# Varying a minibinder against beta-tubulin

The starting design is a 63-residue minibinder that lays its first strand alongside a strand of its target, the eukaryotic tubulin beta chain, pairing backbone to backbone. Its second helix covers a largely hydrophobic surface nearby, and the loop before that helix also meets the target.

Target sequence: MREIVHLQAGQCGNQIGAKFWEVISDEHGIDPTGTYNGDSDLQLDRISVYYNEATGGKYVPRAVLVDLEPGTMDSVRSGPFGQIFRPDNFVFGQSGAGNNWAKGHYTEGAELVDSVLDVVRKEAESCDCLQGFQLTHSLGGGTGSGMGTLLISKIREEYPDRIMNTFSVVPSPKVTYPLGF

Starting design: GPDDDDMAAIFENDKQKIIIPILVKKSEVSEEYIKLGDLELSPEVLKKIAKIIVEFMDKVKAQ

The predicted pose of the binder on its target:
Amino acid sequence: MREIVHLQAGQCGNQIGAKFWEVISDEHGIDPTGTYNGDSDLQLDRISVYYNEATGGKYVPRAVLVDLEPGTMDSVRSGPFGQIFRPDNFVFGQSGAGNNWAKGHYTEGAELVDSVLDVVRKEAESCDCLQGFQLTHSLGGGTGSGMGTLLISKIREEYPDRIMNTFSVVPSPKVTYPLGF
Amino acid sequence: GPDDDDMAAIFENDKQKIIIPILVKKSEVSEEYIKLGDLELSPEVLKKIAKIIVEFMDKVKAQ
């Protein structure tokens, strides 16, 4: 079994992550309560890569949700699949980064990072054969970019022989020139 | 410049770095995110990004 631990950091990273879990849950036949309602053994084969099996046959995303303010977490909880996530895996601060990379990386993010790594470590320790990690974030925010790169660095240090897959969304309007006419 | 709206996903690991352009219609981007430096993406754009992630993770798993 080759498990992935998923992280999502910052407002944009959590929006992307929440949608990722909607898409993959739908593809695996998992409903918003964590119940498998599909009829395919192929779906079941992929579930263990991304989900932990909990009491009562429920499937819970192997996901760590990170932000420096609580508002993003409230938005995820209010979303279509918001109740599927493990409550202990919401790791958030109160002060925010205010779109400041240095606050996300050196100050506010650094104060939270050990709490995030504790949750990451618990998820990694529960894996039969951890393959690695994936991160969703943006490169233009304070938390997503600043704390996201800090998390990458810390995870690579603690798990140097595991795969680190990053999905970074570039927040530049120049990249969106079809929009900016 | 470098503070423009996000129109690309960058997939990266030890073996590869791939830049995936994301075509985003003007109606799919919130004007608020431009001012704050954060992105607020429409459900349609979020779904495009999510499907890209799923597709690339399937390829990584197959390797």

The strand pairing runs from target Thr166 to Ser172, while the second helix lies over target Ile16, Phe20 and Phe167. All structures and binding outcomes here are computed predictions, not measurements. Each round makes substitutions in the working design, the best so far. Residues belong to the binder unless identified as the target's.

## Round 1: Asp4 to Met and Met57 to Ile

Predicted binding is about the same, so the start remains the working design. In the first strand, Asp4 grazes target Lys174, whereas Met4 finds no lasting partner. In the second helix, Met57 rests on target Ile4 and Asn165, while the branched Ile57 meets target Phe167. The pose also shifts, making either substitution hard to read.

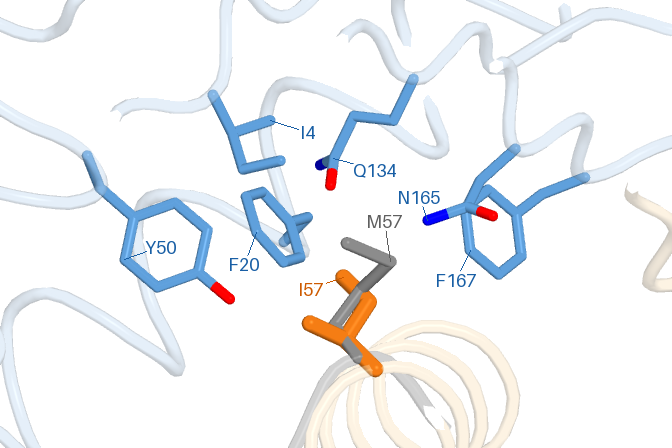
Met57 to Ile, with the old side chain gray, the new one orange and target residues, including Ile4, Asn165 and Phe167, blue. The close-ups each come from a single predicted structure, whose polar contacts are dashed; the text goes by what most predictions agree on, which may be fewer bonds.

## Round 2: Ile10 to Ser and Gly37 to Thr

The modelled interaction hardly changes, and neither substitution is kept. Ser10 preserves the backbone hydrogen bond to target Ser168, which needs no particular side chain, and still touches target Val170. In the loop, Thr37 turns glancing contacts into a hydrogen bond with target Asn99 and packing against target Gly141. Losses elsewhere, including Ile49's packing, may offset this.

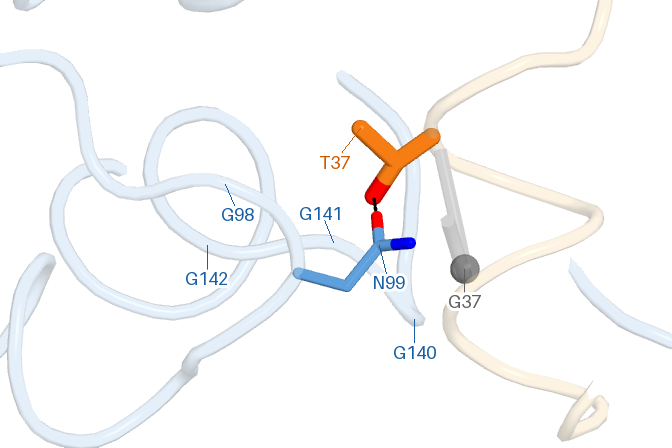
Gly37 to Thr near target Asn99 and Gly141, with the old binder laid onto the new pose.

## Round 3: Ala9 to Gly and Phe11 to Met

This variant is a comparable predicted binder and is set aside. Strand position 9 only skims the target with either small residue. Met11 keeps phenylalanine's contact with target Phe167 but loses target Asn165, suggesting that a flexible hydrophobic chain can stand in for the ring.

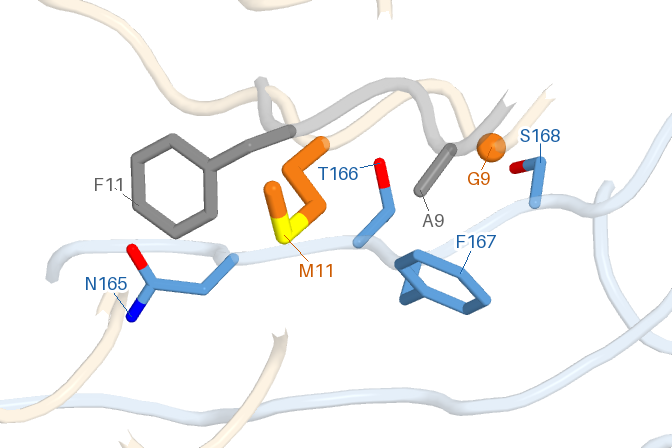
Phe11 to Met and Ala9 to Gly beside target Asn165 through Ser168.

## Round 4: Asp5 to Glu and Met7 to Phe

Expected affinity stays level, leaving the working design unchanged. Asp5 brushes target Ser172 and Val175, and the longer Glu5 makes no consistent contact. Phe7 lies near more of the target strand than Met7 does, but both touch it only lightly.

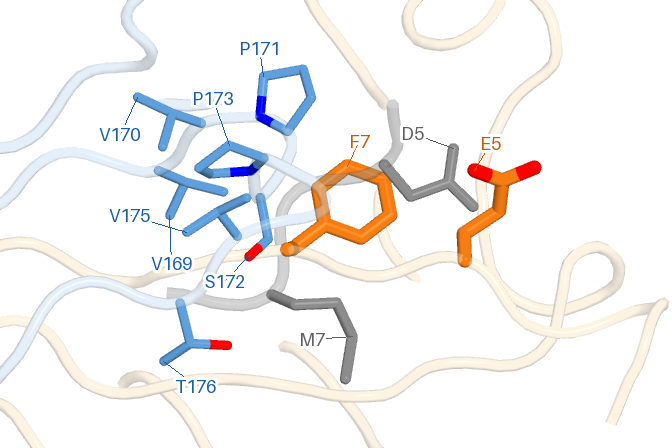
Met7 to Phe and Asp5 to Glu near target Val169, Pro171, Ser172 and Val175.

## Round 5: Leu23 to Arg and Leu39 to Gly

The modelled interaction gets much stronger, and both substitutions enter the working design. Loop residue Leu39 sits against target Cys12 and Pro171; Gly39 instead makes a backbone hydrogen bond to target Gln15. Tyr33, in the first helix, now settles on target Cys12 and hydrogen-bonds to the backbone of target Val170.

Glycine may give the loop freedom to rearrange while clearing room for Tyr33. Position 23, in the second strand, has no stable target contact as either residue, but an indirect contribution cannot be excluded.

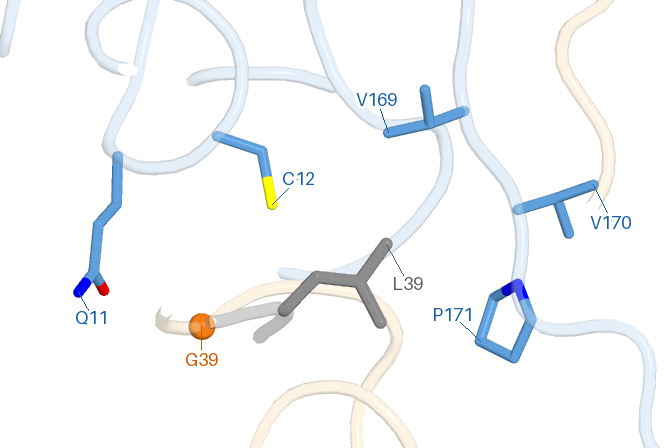
Leu39 to Gly beside target Gln11, Cys12 and Pro171.

## Round 6: Ala9 to Leu and Lys61 to Leu

The result is a better predicted binder, and both substitutions carry forward. Leu9 reaches target Phe167, where alanine only grazes target Ser168. Near the end of the second helix, Lys61 touches target Val49 but holds a positive charge close to target Arg46. Leu61 removes that charge and nestles against target Ile4, Val49 and Tyr50. Less repulsion and more hydrophobic burial are both plausible causes.

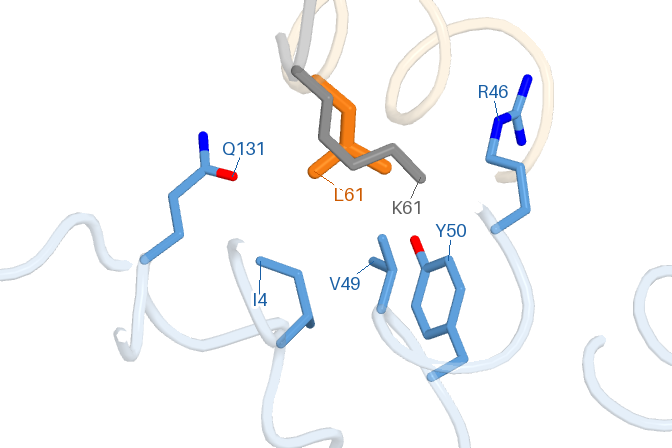
Lys61 to Leu among target Ile4, Arg46, Val49 and Tyr50.

## Round 7: Asp6 to Thr and Asp58 to Lys

In silico, this pair roughly matches the working design and is not adopted. Thr6 leans on target Pro173 but loses Asp6's backbone pairing with target Ser172. On the second helix, Asp58 forms a salt bridge with target Arg46 while sitting near the negatively charged target Glu27. Lys58 bridges to that glutamate instead, possibly an even trade.

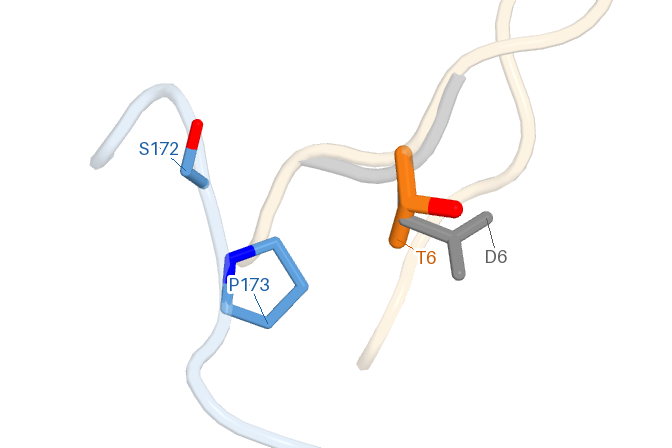
Asp6 to Thr beside target Ser172 and Pro173.

## Round 8: Leu9 to Tyr and Met57 to Ile

These substitutions are predicted to weaken binding greatly, and both are dropped. Tyr9 touches target Phe167, as leucine does. Ile57 also stays on that ring but exchanges target Ile4 and Asn165 for target Phe20 and Tyr50, while Leu61 loses the latter.

A branched side chain may fit poorly here, or tyrosine's bulk and hydroxyl may be awkward. Ile57 is part of a neutral pair in round 1, so any harm from it would seem to depend on its surroundings.

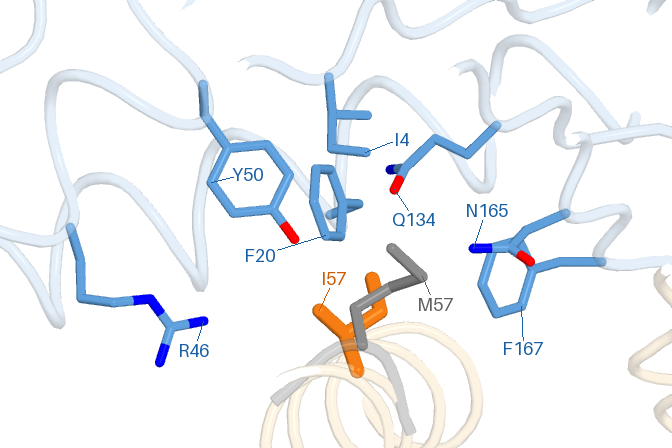
Met57 to Ile among target Ile4, Phe20, Tyr50, Asn165 and Phe167.

## Round 9: Leu9 to Phe and Lys47 to Gln

Little changes in predicted affinity, and the working design stands. Phe9 takes over leucine's contact with target Phe167, while helix position 47 stays at the fringe, near target Lys19. A ring therefore appears tolerable at position 9, so size alone is an unlikely explanation for round 8.

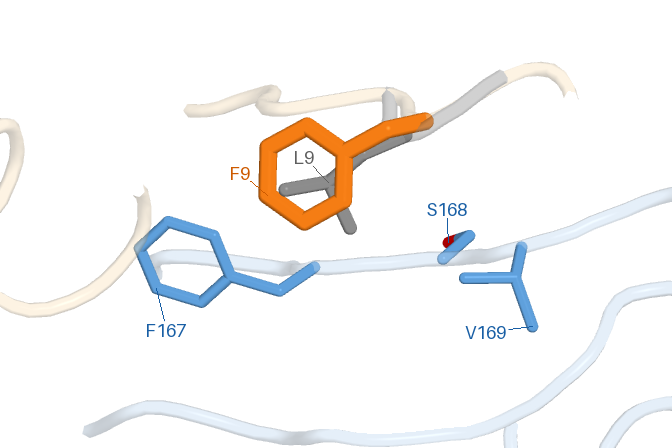
Leu9 to Phe beside target Phe167, Ser168 and Val169.

## Round 10: Asp5 to Phe and Tyr33 to Phe

This variant outperforms the working design in silico and replaces it. Phe5 gives up aspartate's hydrogen bond to target Ser172 and lies against target Pro171. Phe33 loses tyrosine's hydrogen bond to the target backbone, keeps target Cys12 and Pro171, and adds packing on target Val169 and Val170. Both exchange polar bonds for nonpolar contact, which plausibly suits this valine and proline surface, though their separate shares are unknown.

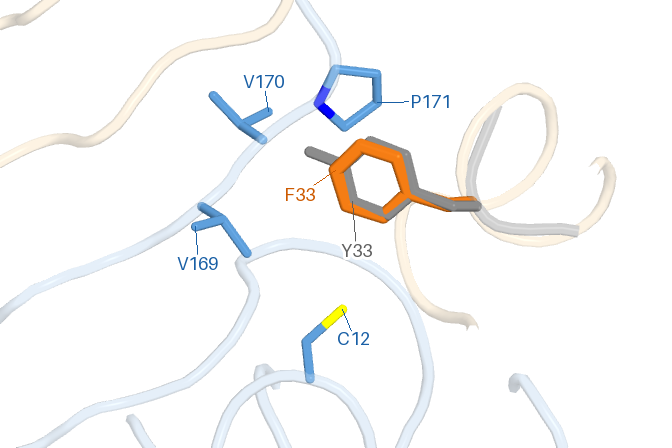
Tyr33 to Phe among target Cys12, Val169, Val170 and Pro171.

## Round 11: Asn13 to Thr and Gly37 to Tyr

The pair is expected to reduce affinity and is discarded. At the end of the first strand, Asn13 touches target Ile163 and hydrogen-bonds to target Asn165; Thr13 retains only packing on the latter. Tyr37 reaches target Pro171 but loses glycine's backbone hydrogen bond to target Ser138. Either lost bond could matter more than the added ring.

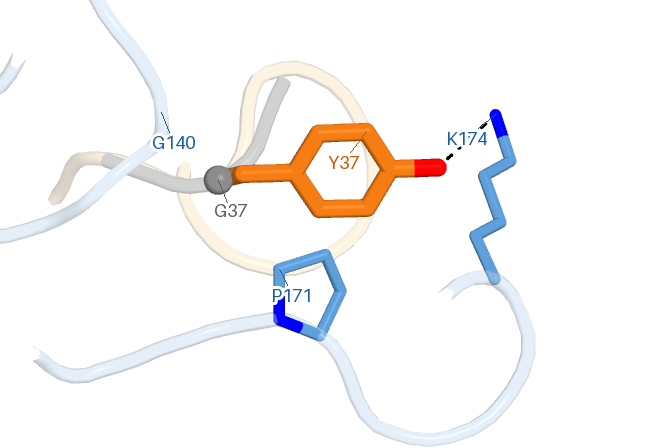
Gly37 to Tyr near target Gly140, Pro171 and Lys174.

## Round 12: Phe5 to Asp and Met7 to Phe

The modelled interaction gets weaker, so Phe5 and Met7 stay. Back as aspartate, position 5 leaves target Pro171 and finds no regular partner. Phe7 keeps methionine's contact with target Val169 and adds target Pro171. Since Phe7 is tolerated in round 4, losing Phe5 is the likelier cause, although neither change is tested alone.

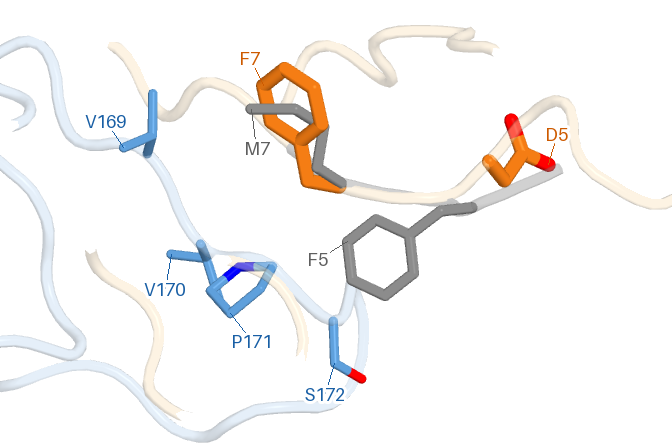
Met7 to Phe and Phe5 to Asp along target Val169 through Ser172.

## Round 13: Glu40 to Asn and Leu46 to Ala

Predicted binding holds roughly steady, and neither substitution carries forward. Loop residue Asn40 hydrogen-bonds to target Gln15, which Glu40 only brushes, but Gly39 loses its own bond to that residue. In the second helix, Ala46 still meets target Gln15, Ile16 and Lys19. Leu41 gains contact with target Ile16, perhaps making up for the smaller side chain.

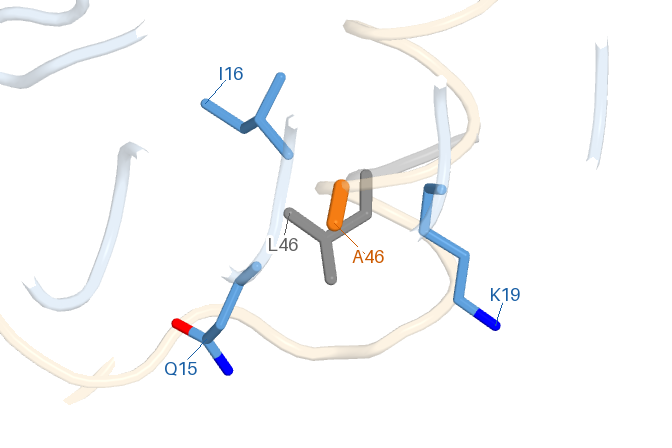
Leu46 to Ala facing target Gln15, Ile16 and Lys19.

## Round 14: Gly1 to Tyr and Gln63 to Asp

The result is a far poorer predicted binder, and the original chain ends stay. Unlike glycine, Tyr1 rests on target Pro173, but Phe5 comes off target Pro171 and Leu41 off target Cys12. Asp63 loses glutamine's backbone hydrogen bond to target Arg2 and forms no salt bridge despite the opposite charge. These losses may contribute, but they do not clearly explain so large a drop.

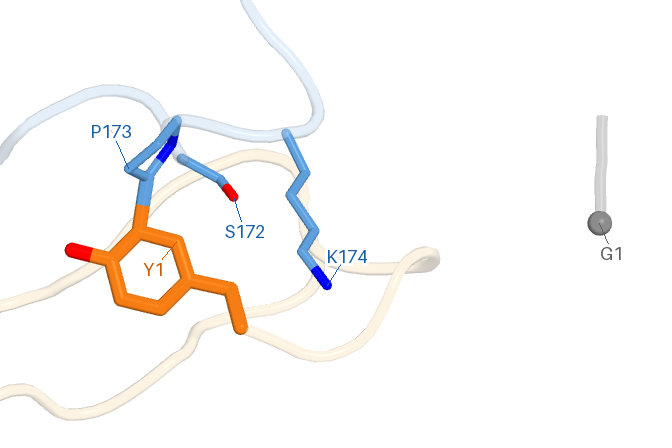
Gly1 to Tyr near target Ser172, Pro173 and Lys174, with the old binder laid onto the new pose.

## Round 15: Ala8 to Thr and Phe11 to His

The modelled interaction is about as strong as before, so the working design is retained. Thr8 keeps the backbone pairing with target Val170 and adds hydrogen bonding to target Ser172. His11 holds target Phe167 but loses target Asn165. The new polar bonds may do little more than replace bonds to water.

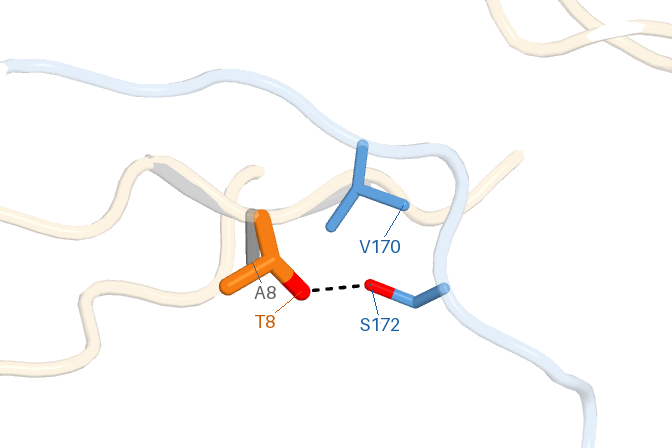
Ala8 to Thr beside target Val170 and Ser172.

## Round 16: Leu46 to Ala and Phe56 to Ile

No clear change in affinity is expected, and the pair is left out. Ala46 again preserves leucine's partners, with Leu41 gaining target Ile16 and Gly39 losing its bond to target Gln15. Further along the helix, Ile56 meets target Phe167 as Phe56 does, suggesting that this contact needs no aromatic ring.

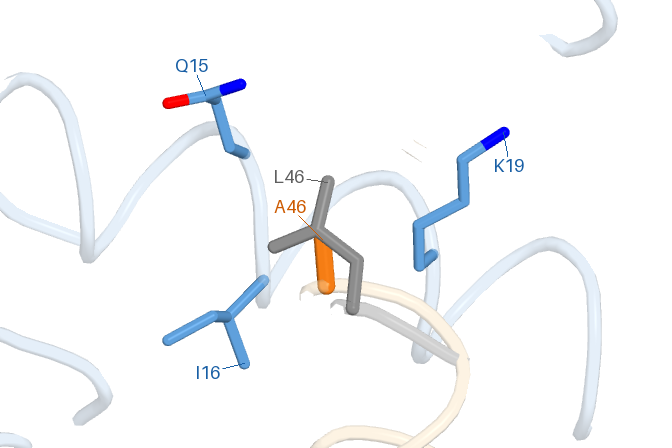
Leu46 to Ala alongside target Gln15, Ile16 and Lys19.

## The final design

The best design comes from round 10 and is a far better predicted binder than the start. It carries Asp5 to Phe, Ala9 to Leu, Leu23 to Arg, Tyr33 to Phe, Leu39 to Gly and Lys61 to Leu, and its interface is modelled with confidence.

Final sequence: GPDDFDMALIFENDKQKIIIPIRVKKSEVSEEFIKLGDGELSPEVLKKIAKIIVEFMDKVLAQ

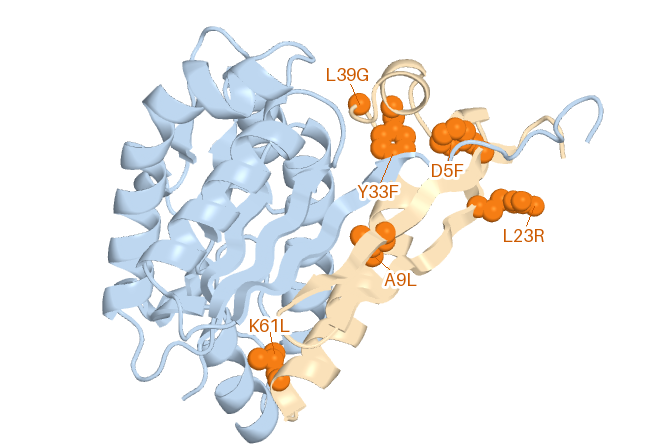
The final complex, with the target pale blue, the binder pale orange and side chains that differ from the start as orange spheres.

## What this target wants from a binder

The predictions favor a paired strand flanked by hydrophobic side chains. Binder positions 6, 8, 10 and 12 supply the backbone hydrogen bonds, followed by Asn13 bonding to target Asn165 and Asp14 bridging to target Arg156. Phenylalanines at 5 and 33 suit the surface around target Pro171, and leucine or phenylalanine at 9 suits target Phe167.

In the loop, the favored design has glycines at 37 and 39, whose backbones bond to the target. Along the second helix, nonpolar residues at 49, 50, 53, 54 and 57 cover target Ile16, Phe20, Phe167 and Ile4, with leucine rather than lysine at 61, near target Arg46. Positions 11, 46 and 56 appear to tolerate smaller side chains that keep their main contacts.

The predictions argue against returning Phe5 to aspartate, and against combining Tyr9 with Ile57, Thr13 with Tyr37, or Tyr1 with Asp63. Each warning rests on paired substitutions, and in each case a new contact arrives while established ones are lost.